# Side-chain swaps in a minibinder against GTNG_1419

The starting design was a helical minibinder of 89 residues, modelled with its first and fifth helices against the UPF0346 protein GTNG_1419 of Geobacillus thermodenitrificans.

Target sequence: MEKSFYRYLLRFRHGYEEDPVVRFANGAYDDHGFPKGSADYEELSGYLELNGDYLESMVIFDELWEQFLHET

Starting design: SLIETLIAPAIHRIKRLYPLLTGEPNDEAVNRLLAGEDVDDVLAEDERYRERVFGGGGELPKEIAEKAVKALKRDVREYKELREKLAAQ

The predicted pose of the binder on its target:
Amino acid sequence: MEKSFYRYLLRFRHGYEEDPVVRFANGAYDDHGFPKGSADYEELSGYLELNGDYLESMVIFDELWEQFLHET
Amino acid sequence: SLIETLIAPAIHRIKRLYPLLTGEPNDEAVNRLLAGEDVDDVLAEDERYRERVFGGGGELPKEIAEKAVKALKRDVREYKELREKLAAQ
């Protein structure tokens, strides 16, 4: 089983753009610098903190991170 | 509760980000931020921050410092919001 937060996040691209999770997913898809192979919380959260303009809130990331962990 | 599980990551982000601006951890300064003190005031009082950003050495480019200060302000605001939601439970 491949463990990548990026691949998990991409599942959410095809919803309403009013949904901040959908905007996060599409923003990450368009972000060429996103750490696509990472399953490391520190690496992902640190990157998004300074480079994640498309992410409304770090709380959204934390909630999705917990969901990702439960699926694996 | 979910809100309770989000508090520790929120504190962690503040603790991680503060040394980026100052070059070293400062638990006292972080505790002041968590207690609700203004980010600009806490940073202005920290000699390490002043030296890294405004010192002659240029250790932290101003563009990076501005981005990091913006992120720190957001982290502090989100922490406060989580605490308020927790208190309302």
């Amino acid at each position: 089983m491949e463990k990548s937060f990026y691949r998990y996040l991409l599942r959410f691209r095809h919803g309403y753009e009013e949904d901040p999770v959908v905007r996060f997913a599409n923003g990450a898809y368009d972000d060429h610098g996103f750490p696509k192979g990472s399953a490391d919380y520190e690496e992902l959260s640190g990157y998004l903190e300074l480079n994640g303009d498309y992410l409304e809130s770090m709380v959204i990331f934390d909630e999705l991170w917990e969901q990702f962990l439960h699926e694996t | 509760s979910l809100i309770e599980t989000l508090i520790a990551p929120a504190i962690h982000r503040i603790k991680r980000l503060y040394p980026l601006l100052t070059g070293e951890p400062n638990d006292e300064a972080v505790n002041r931020l968590l207690a609700g003190e203004d980010v600009d005031d806490v940073l202005a009082e920290d000699e390490r921050y002043r030296e890294r950003v405004f010192g002659g050495g240029g250790e932290l480019p101003k563009e990076i410092a501005e981005k990091a200060v913006k992120a720190l302000k957001r982290d502090v605001r989100e922490y406060k919001e989580l605490r308020e939601k927790l208190a309302a439970q």

Helix 1 faced an acidic surface. Binder R13 formed a salt bridge with target D62, hydrogen-bonded to target Y41 and lay against target E49 and M58. Binder R16 paired with target E42 and E49 and bonded to target S45, while binder H12 met target E42 and binder L6 met target E63. On helix 5, binder D75 sat near target E49, binder E78 bonded to target S57 and the backbone of target M58, and binder L82 rested on target V59.

All structures and binding changes described here were computed rather than measured. Each mutant carried one or more swaps in the binder and was compared with the parent sequence, the best design up to that point.

## K80→Q

Binder K80, on helix 5, had no steady contact with the target. The mutant ranked about level with the parent sequence and was not kept. Glutamine made no lasting contact either, which suggested that the charge here mattered little.

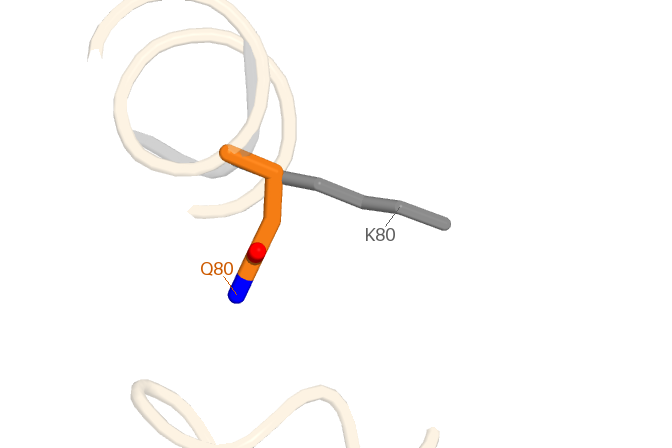
K80→Q, with the old side chain in gray and the new one in orange; target residues, blue in the close-ups, are too distant to appear here. Each close-up shows one of several predicted models, with close polar atoms joined by dashes; the text counts only contacts that most of the models share.

## R74→W

On helix 5, binder R74 only grazed target L48, E49, L55, E56 and M58. Tryptophan left the prediction essentially unchanged, and arginine stayed. The ring lay against target E49, L55, S57 and M58, but the added packing may only have offset the loss of a positive charge near an acidic surface.

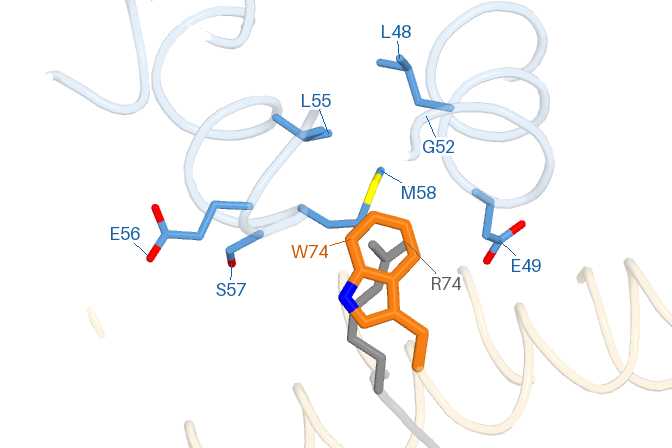
R74→W beside target L48, E49 and L55 through M58.

## R13→T

From helix 1, binder R13 reached target Y41, E49, M58 and D62. Threonine brought a large predicted loss and was discarded. The mutant could not be placed reliably on the target, probably because a short, neutral side chain could supply neither the salt bridge nor the packing of arginine.

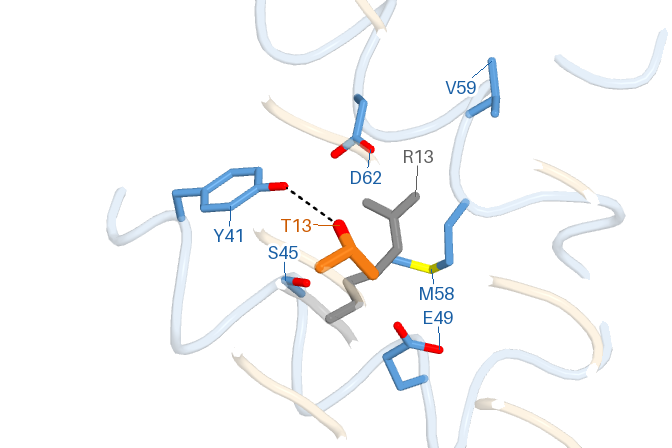
R13→T among target Y41, S45, E49, M58, V59 and D62.

## K67→V

Binder K67, on helix 5, brushed target L50 and N51. The swap was computed to be roughly neutral and was not adopted. Valine settled against target L50, a suitable nonpolar partner, while binder R13 lost its hydrogen bond to target Y41. Such small changes may have cancelled out.

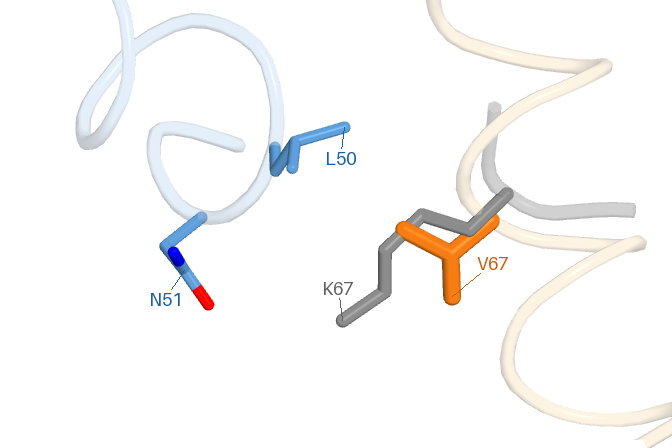
K67→V next to target L50 and N51.

## L82→E

Binder L82 made a hydrophobic contact from helix 5 to target V59. The glutamate mutant ranked lower, so leucine remained. The new side chain still touched target V59, but a carboxylate was probably a poor match for that nonpolar group. Binder E78 also lost its hydrogen bond to target S57.

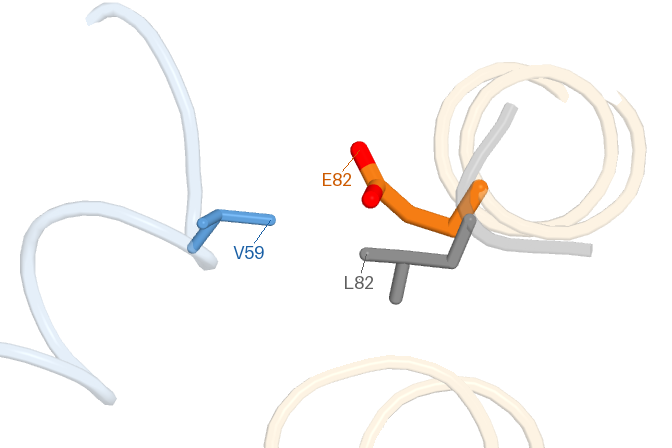
L82→E against target V59.

## D75→N

On helix 5, binder D75 held its negative charge close to that of target E49. Asparagine came out slightly ahead in the prediction, and this mutant became the parent sequence. The amide hydrogen-bonded to target E49, which also gained a salt bridge with binder R13 and a contact with binder A71. Replacing a repelling charge with a similarly sized hydrogen-bond donor plausibly explained the small gain.

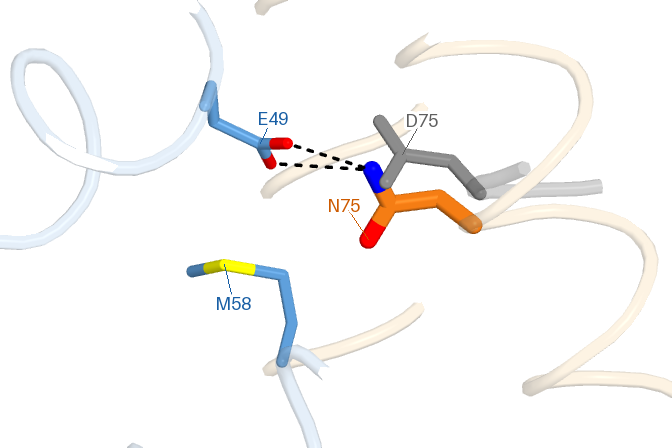
D75→N with target E49 and M58.

## R13→S

Binder R13 now paired with both target E49 and D62, while still contacting target Y41 and M58. Serine was computed to be strongly unfavorable and was dropped. As with threonine, no dependable binding arrangement emerged, suggesting that a small hydroxyl side chain could not stand in for the long, charged one.

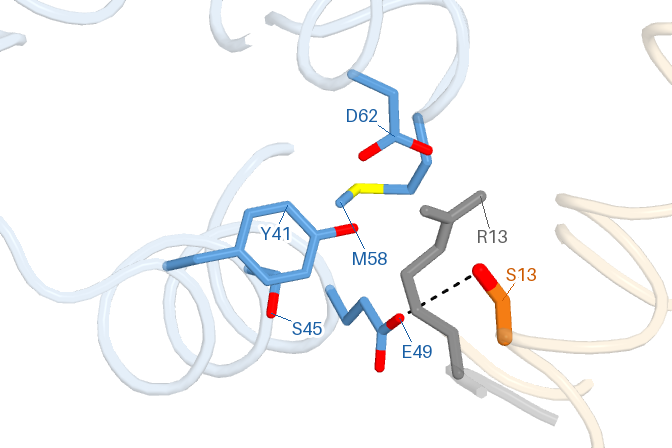
R13→S with target Y41, S45, E49, M58 and D62.

## D41→E/F54→Y/G58→R/N75→S

Binder D41 on helix 3, F54 on helix 4 and G58 in a loop had no steady target partners, whereas binder N75 bonded to target E49. The mutant ranked far lower and was set aside. None of the new residues held a contact, and binder R16 lost its hold on target S45. Serine may have been too short to reach target E49, but the other swaps, including the loss of a flexible loop glycine, could also have contributed.

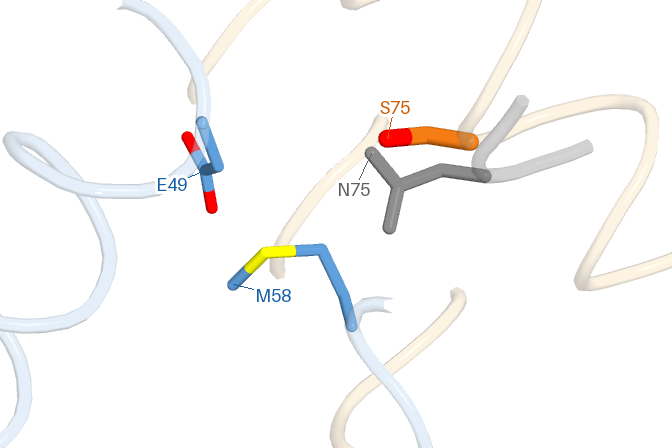
N75→S near target E49 and M58.

## R13→L

This swap removed the guanidinium group through which binder R13 engaged target Y41, E49 and D62. The result was a predicted loss, and arginine was retained. Leucine preserved the packing against target E49 and M58 but made no salt bridge or hydrogen bond. That packing may explain why it fell less far than threonine or serine, implying that both the bulk and the charged tip of arginine mattered.

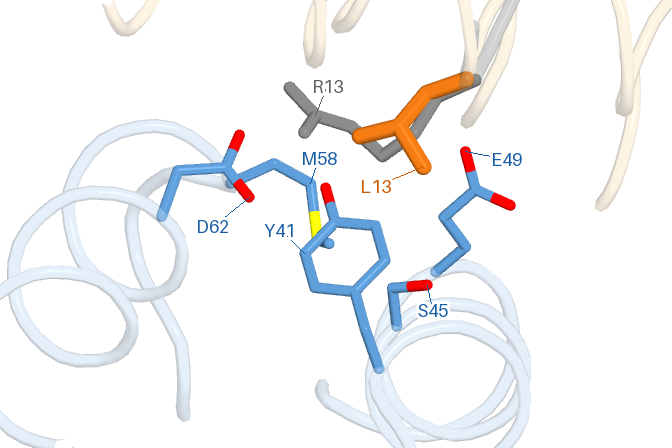
R13→L facing target Y41, S45, E49, M58 and D62.

## L6→R/R50→V/A71→L/E78→D

Binder L6 on helix 1 touched target D62 and E63, and binder R50 on helix 4 had no steady partner. On helix 5, binder A71 met target E49, and binder E78 bonded to target S57 and M58. The combination came out behind in the prediction and was not kept.

Binder R6 formed a salt bridge with target E66, binder L71 contacted target L50, and binder D78 preserved the hydrogen bonds. However, target E42 lost its contacts with binder H12 and its salt bridge with binder R16. Those losses may have outweighed the additions, though no single swap could be blamed.

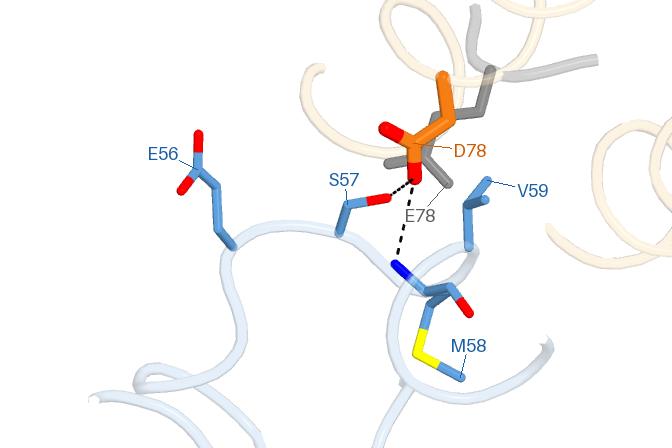
E78→D alongside target E56, S57, M58 and V59.

## R16→Y

On helix 1, binder R16 bridged target E42 and E49 and bonded to target S45 and the backbone of target E42. Tyrosine fell far behind in the prediction and was rejected. Its ring rested on target G46 and reproduced none of the polar contacts, so an uncharged aromatic group seemed ill suited to the space between these glutamates.

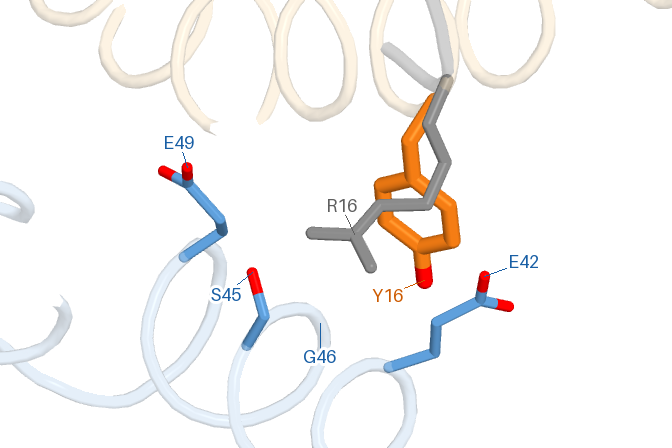
R16→Y with target E42, S45, G46 and E49.

## R16→K/R48→A

Binder R16 linked target E42, S45 and E49, while binder R48, on helix 4, had no lasting target contact. This pair ranked slightly lower, leaving the parent sequence in place. Lysine only skimmed target E42, and alanine stayed off the interface. The retained positive charge may have made lysine more tolerable than tyrosine, even without the hydrogen bonds of arginine, although the swap was not tested alone.

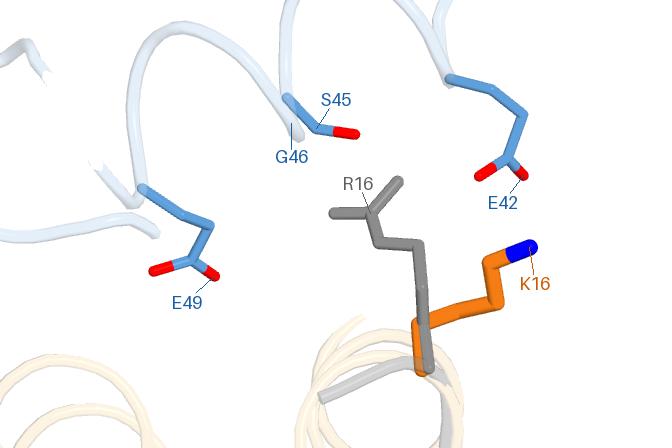
R16→K near target E42, S45, G46 and E49.

## H12→R/L33→I/G55→F/A71→L

Binder H12, on helix 1, hydrogen-bonded to target E42, and binder A71 touched target E49. Binder L33 on helix 2 and G55 on helix 4 made no steady target contact. A large predicted loss followed, and the swaps were discarded. The binder's position became too uncertain for contacts to explain the result. A71→L had now appeared in two lower-ranking mutants, but always alongside other swaps.

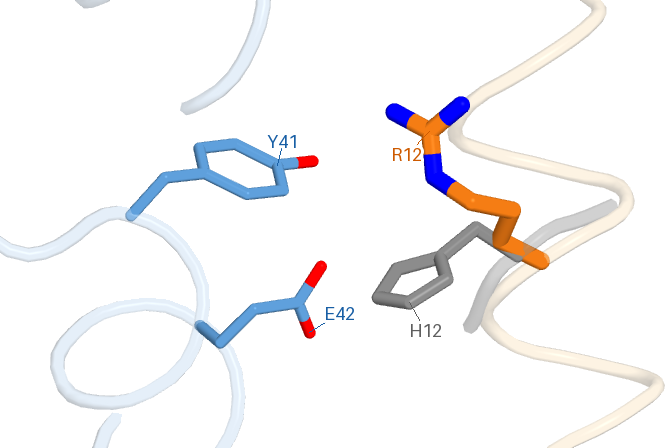
H12→R beside target Y41 and E42.

## P9→Y/I64→T

Binder P9, on helix 1, made only glancing contact with target Y41 and D62, and binder I64, on helix 5, had no steady partner. The pair was computed to be favorable and was carried into the parent sequence.

Tyrosine lay against target Y41, D62, W65 and E66 and hydrogen-bonded to the last of these, while threonine stayed off the interface. The ring probably filled a partly aromatic patch that proline had left open, and removing proline may also have steadied the helix. A contribution from I64→T could not be excluded.

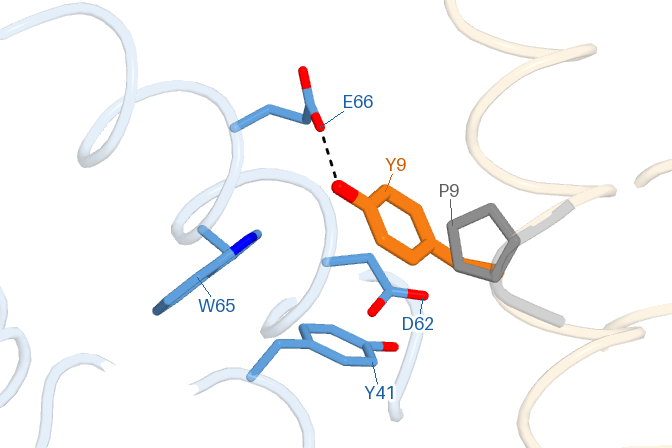
P9→Y among target Y41, D62, W65 and E66.

## K62→R/N75→D

Both positions lay on helix 5, where binder K62 had no steady target contact and binder N75 bonded to target E49. The prediction showed no appreciable change, and the parent sequence stood. Arginine found no partner, and aspartate again placed like charges close together. The earlier advantage of asparagine may have been too small to show in this background, or may have been offset by K62→R.

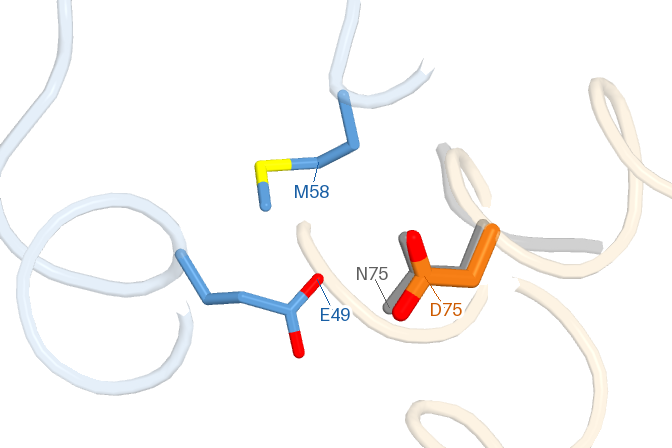
N75→D with target E49 and M58.

## Y18→W/N31→D/K62→R/N75→D

The same helix 5 swaps were joined by changes at binder Y18 on helix 1 and N31 on helix 2. Of the old residues, only binder N75 held a target contact, its bond to target E49. The mutant ranked slightly higher and became the parent sequence.

Binder D75 again lay near the like charge of target E49, and the other new residues made no steady contact. Elsewhere, binder K67 met target L50 and binder R74 met target M58. Comparison with the preceding mutant pointed to an indirect effect of Y18→W, N31→D or both, but the contacts gave no clear mechanism.

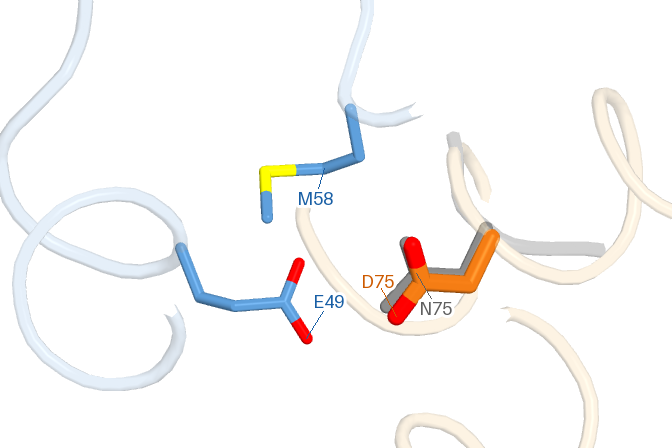
N75→D beside target E49 and M58.

## H12→K

Binder H12 lay against target E42 and hydrogen-bonded to it. Lysine came out about even in the prediction and was not adopted. It leaned on target Y41 instead, while target E49 lost its salt bridge with binder R16 and gained one with binder R74. The interface appeared to have traded one set of contacts for a comparable one.

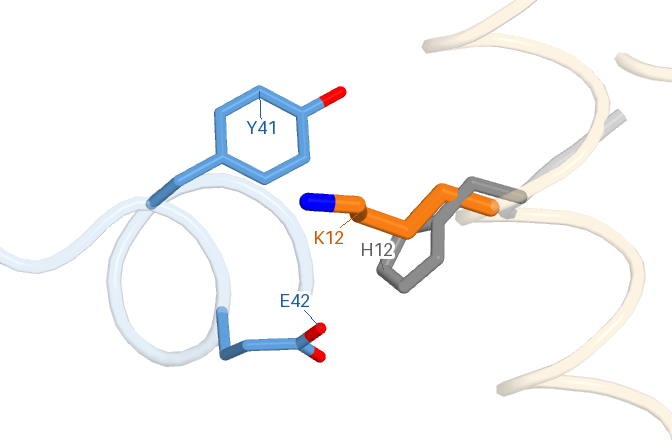
H12→K next to target Y41 and E42.

## D75→V

Binder D75 again faced the negative charge of target E49. Valine was computed to be unfavorable, so aspartate remained. The new side chain scarcely reached target E49, and contacts shifted along helix 5, with binder K67 leaving target L50 and binder R74 leaving target M58. Removing the charge was evidently not enough, and a branched, nonpolar residue may have suited this polar, helical site less well than aspartate or asparagine.

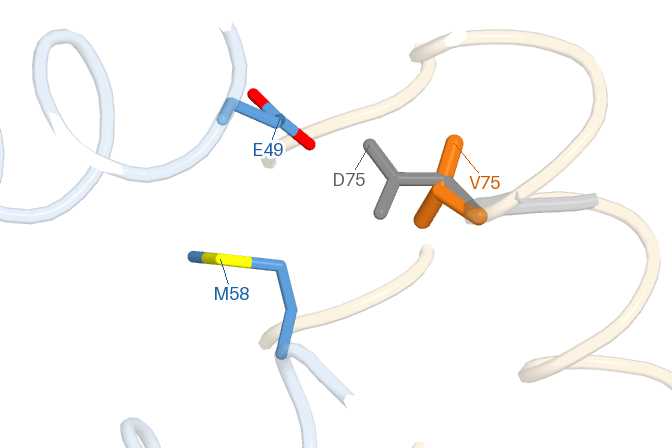
D75→V near target E49 and M58.

## The final design

The best design carried P9→Y/Y18→W/N31→D/K62→R/I64→T, with binder position 75 back at its original aspartate. It ranked far higher than the starting design, and its interface was predicted with confidence. Of the changed residues, only binder Y9 steadily contacted the target.

Final design: SLIETLIAYAIHRIKRLWPLLTGEPNDEAVDRLLAGEDVDDVLAEDERYRERVFGGGGELPRETAEKAVKALKRDVREYKELREKLAAQ

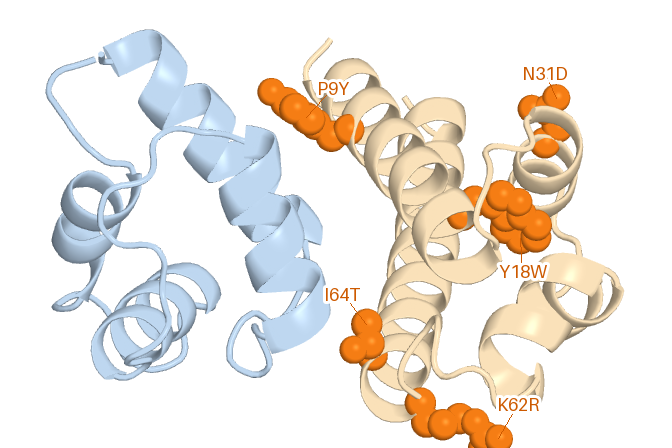
The whole final complex, with the target in pale blue, the binder in pale orange and the side chains that differ from the start as orange spheres.

## What the target wants from a binder

The predictions favored arginines at binder positions 13 and 16, reaching into the acidic surface formed by target E42, E49 and D62. They also favored tyrosine at binder position 9, against target Y41, W65 and E66, although it was introduced together with another swap. On helix 5, the preferred design kept a hydrophobic residue at position 82 against target V59 and a carboxylate at position 78 bonded to target S57 and the backbone of target M58. Binder position 75 accepted asparagine or aspartate, and positions 12, 67, 74 and 80 tolerated the single swaps tried.

The predictions disfavored short or uncharged side chains at binder position 13, tyrosine at 16, valine at 75 and glutamate at 82. Extra packing alone did not reliably help, and new contacts appeared most useful when the arginines of helix 1 kept their acidic partners.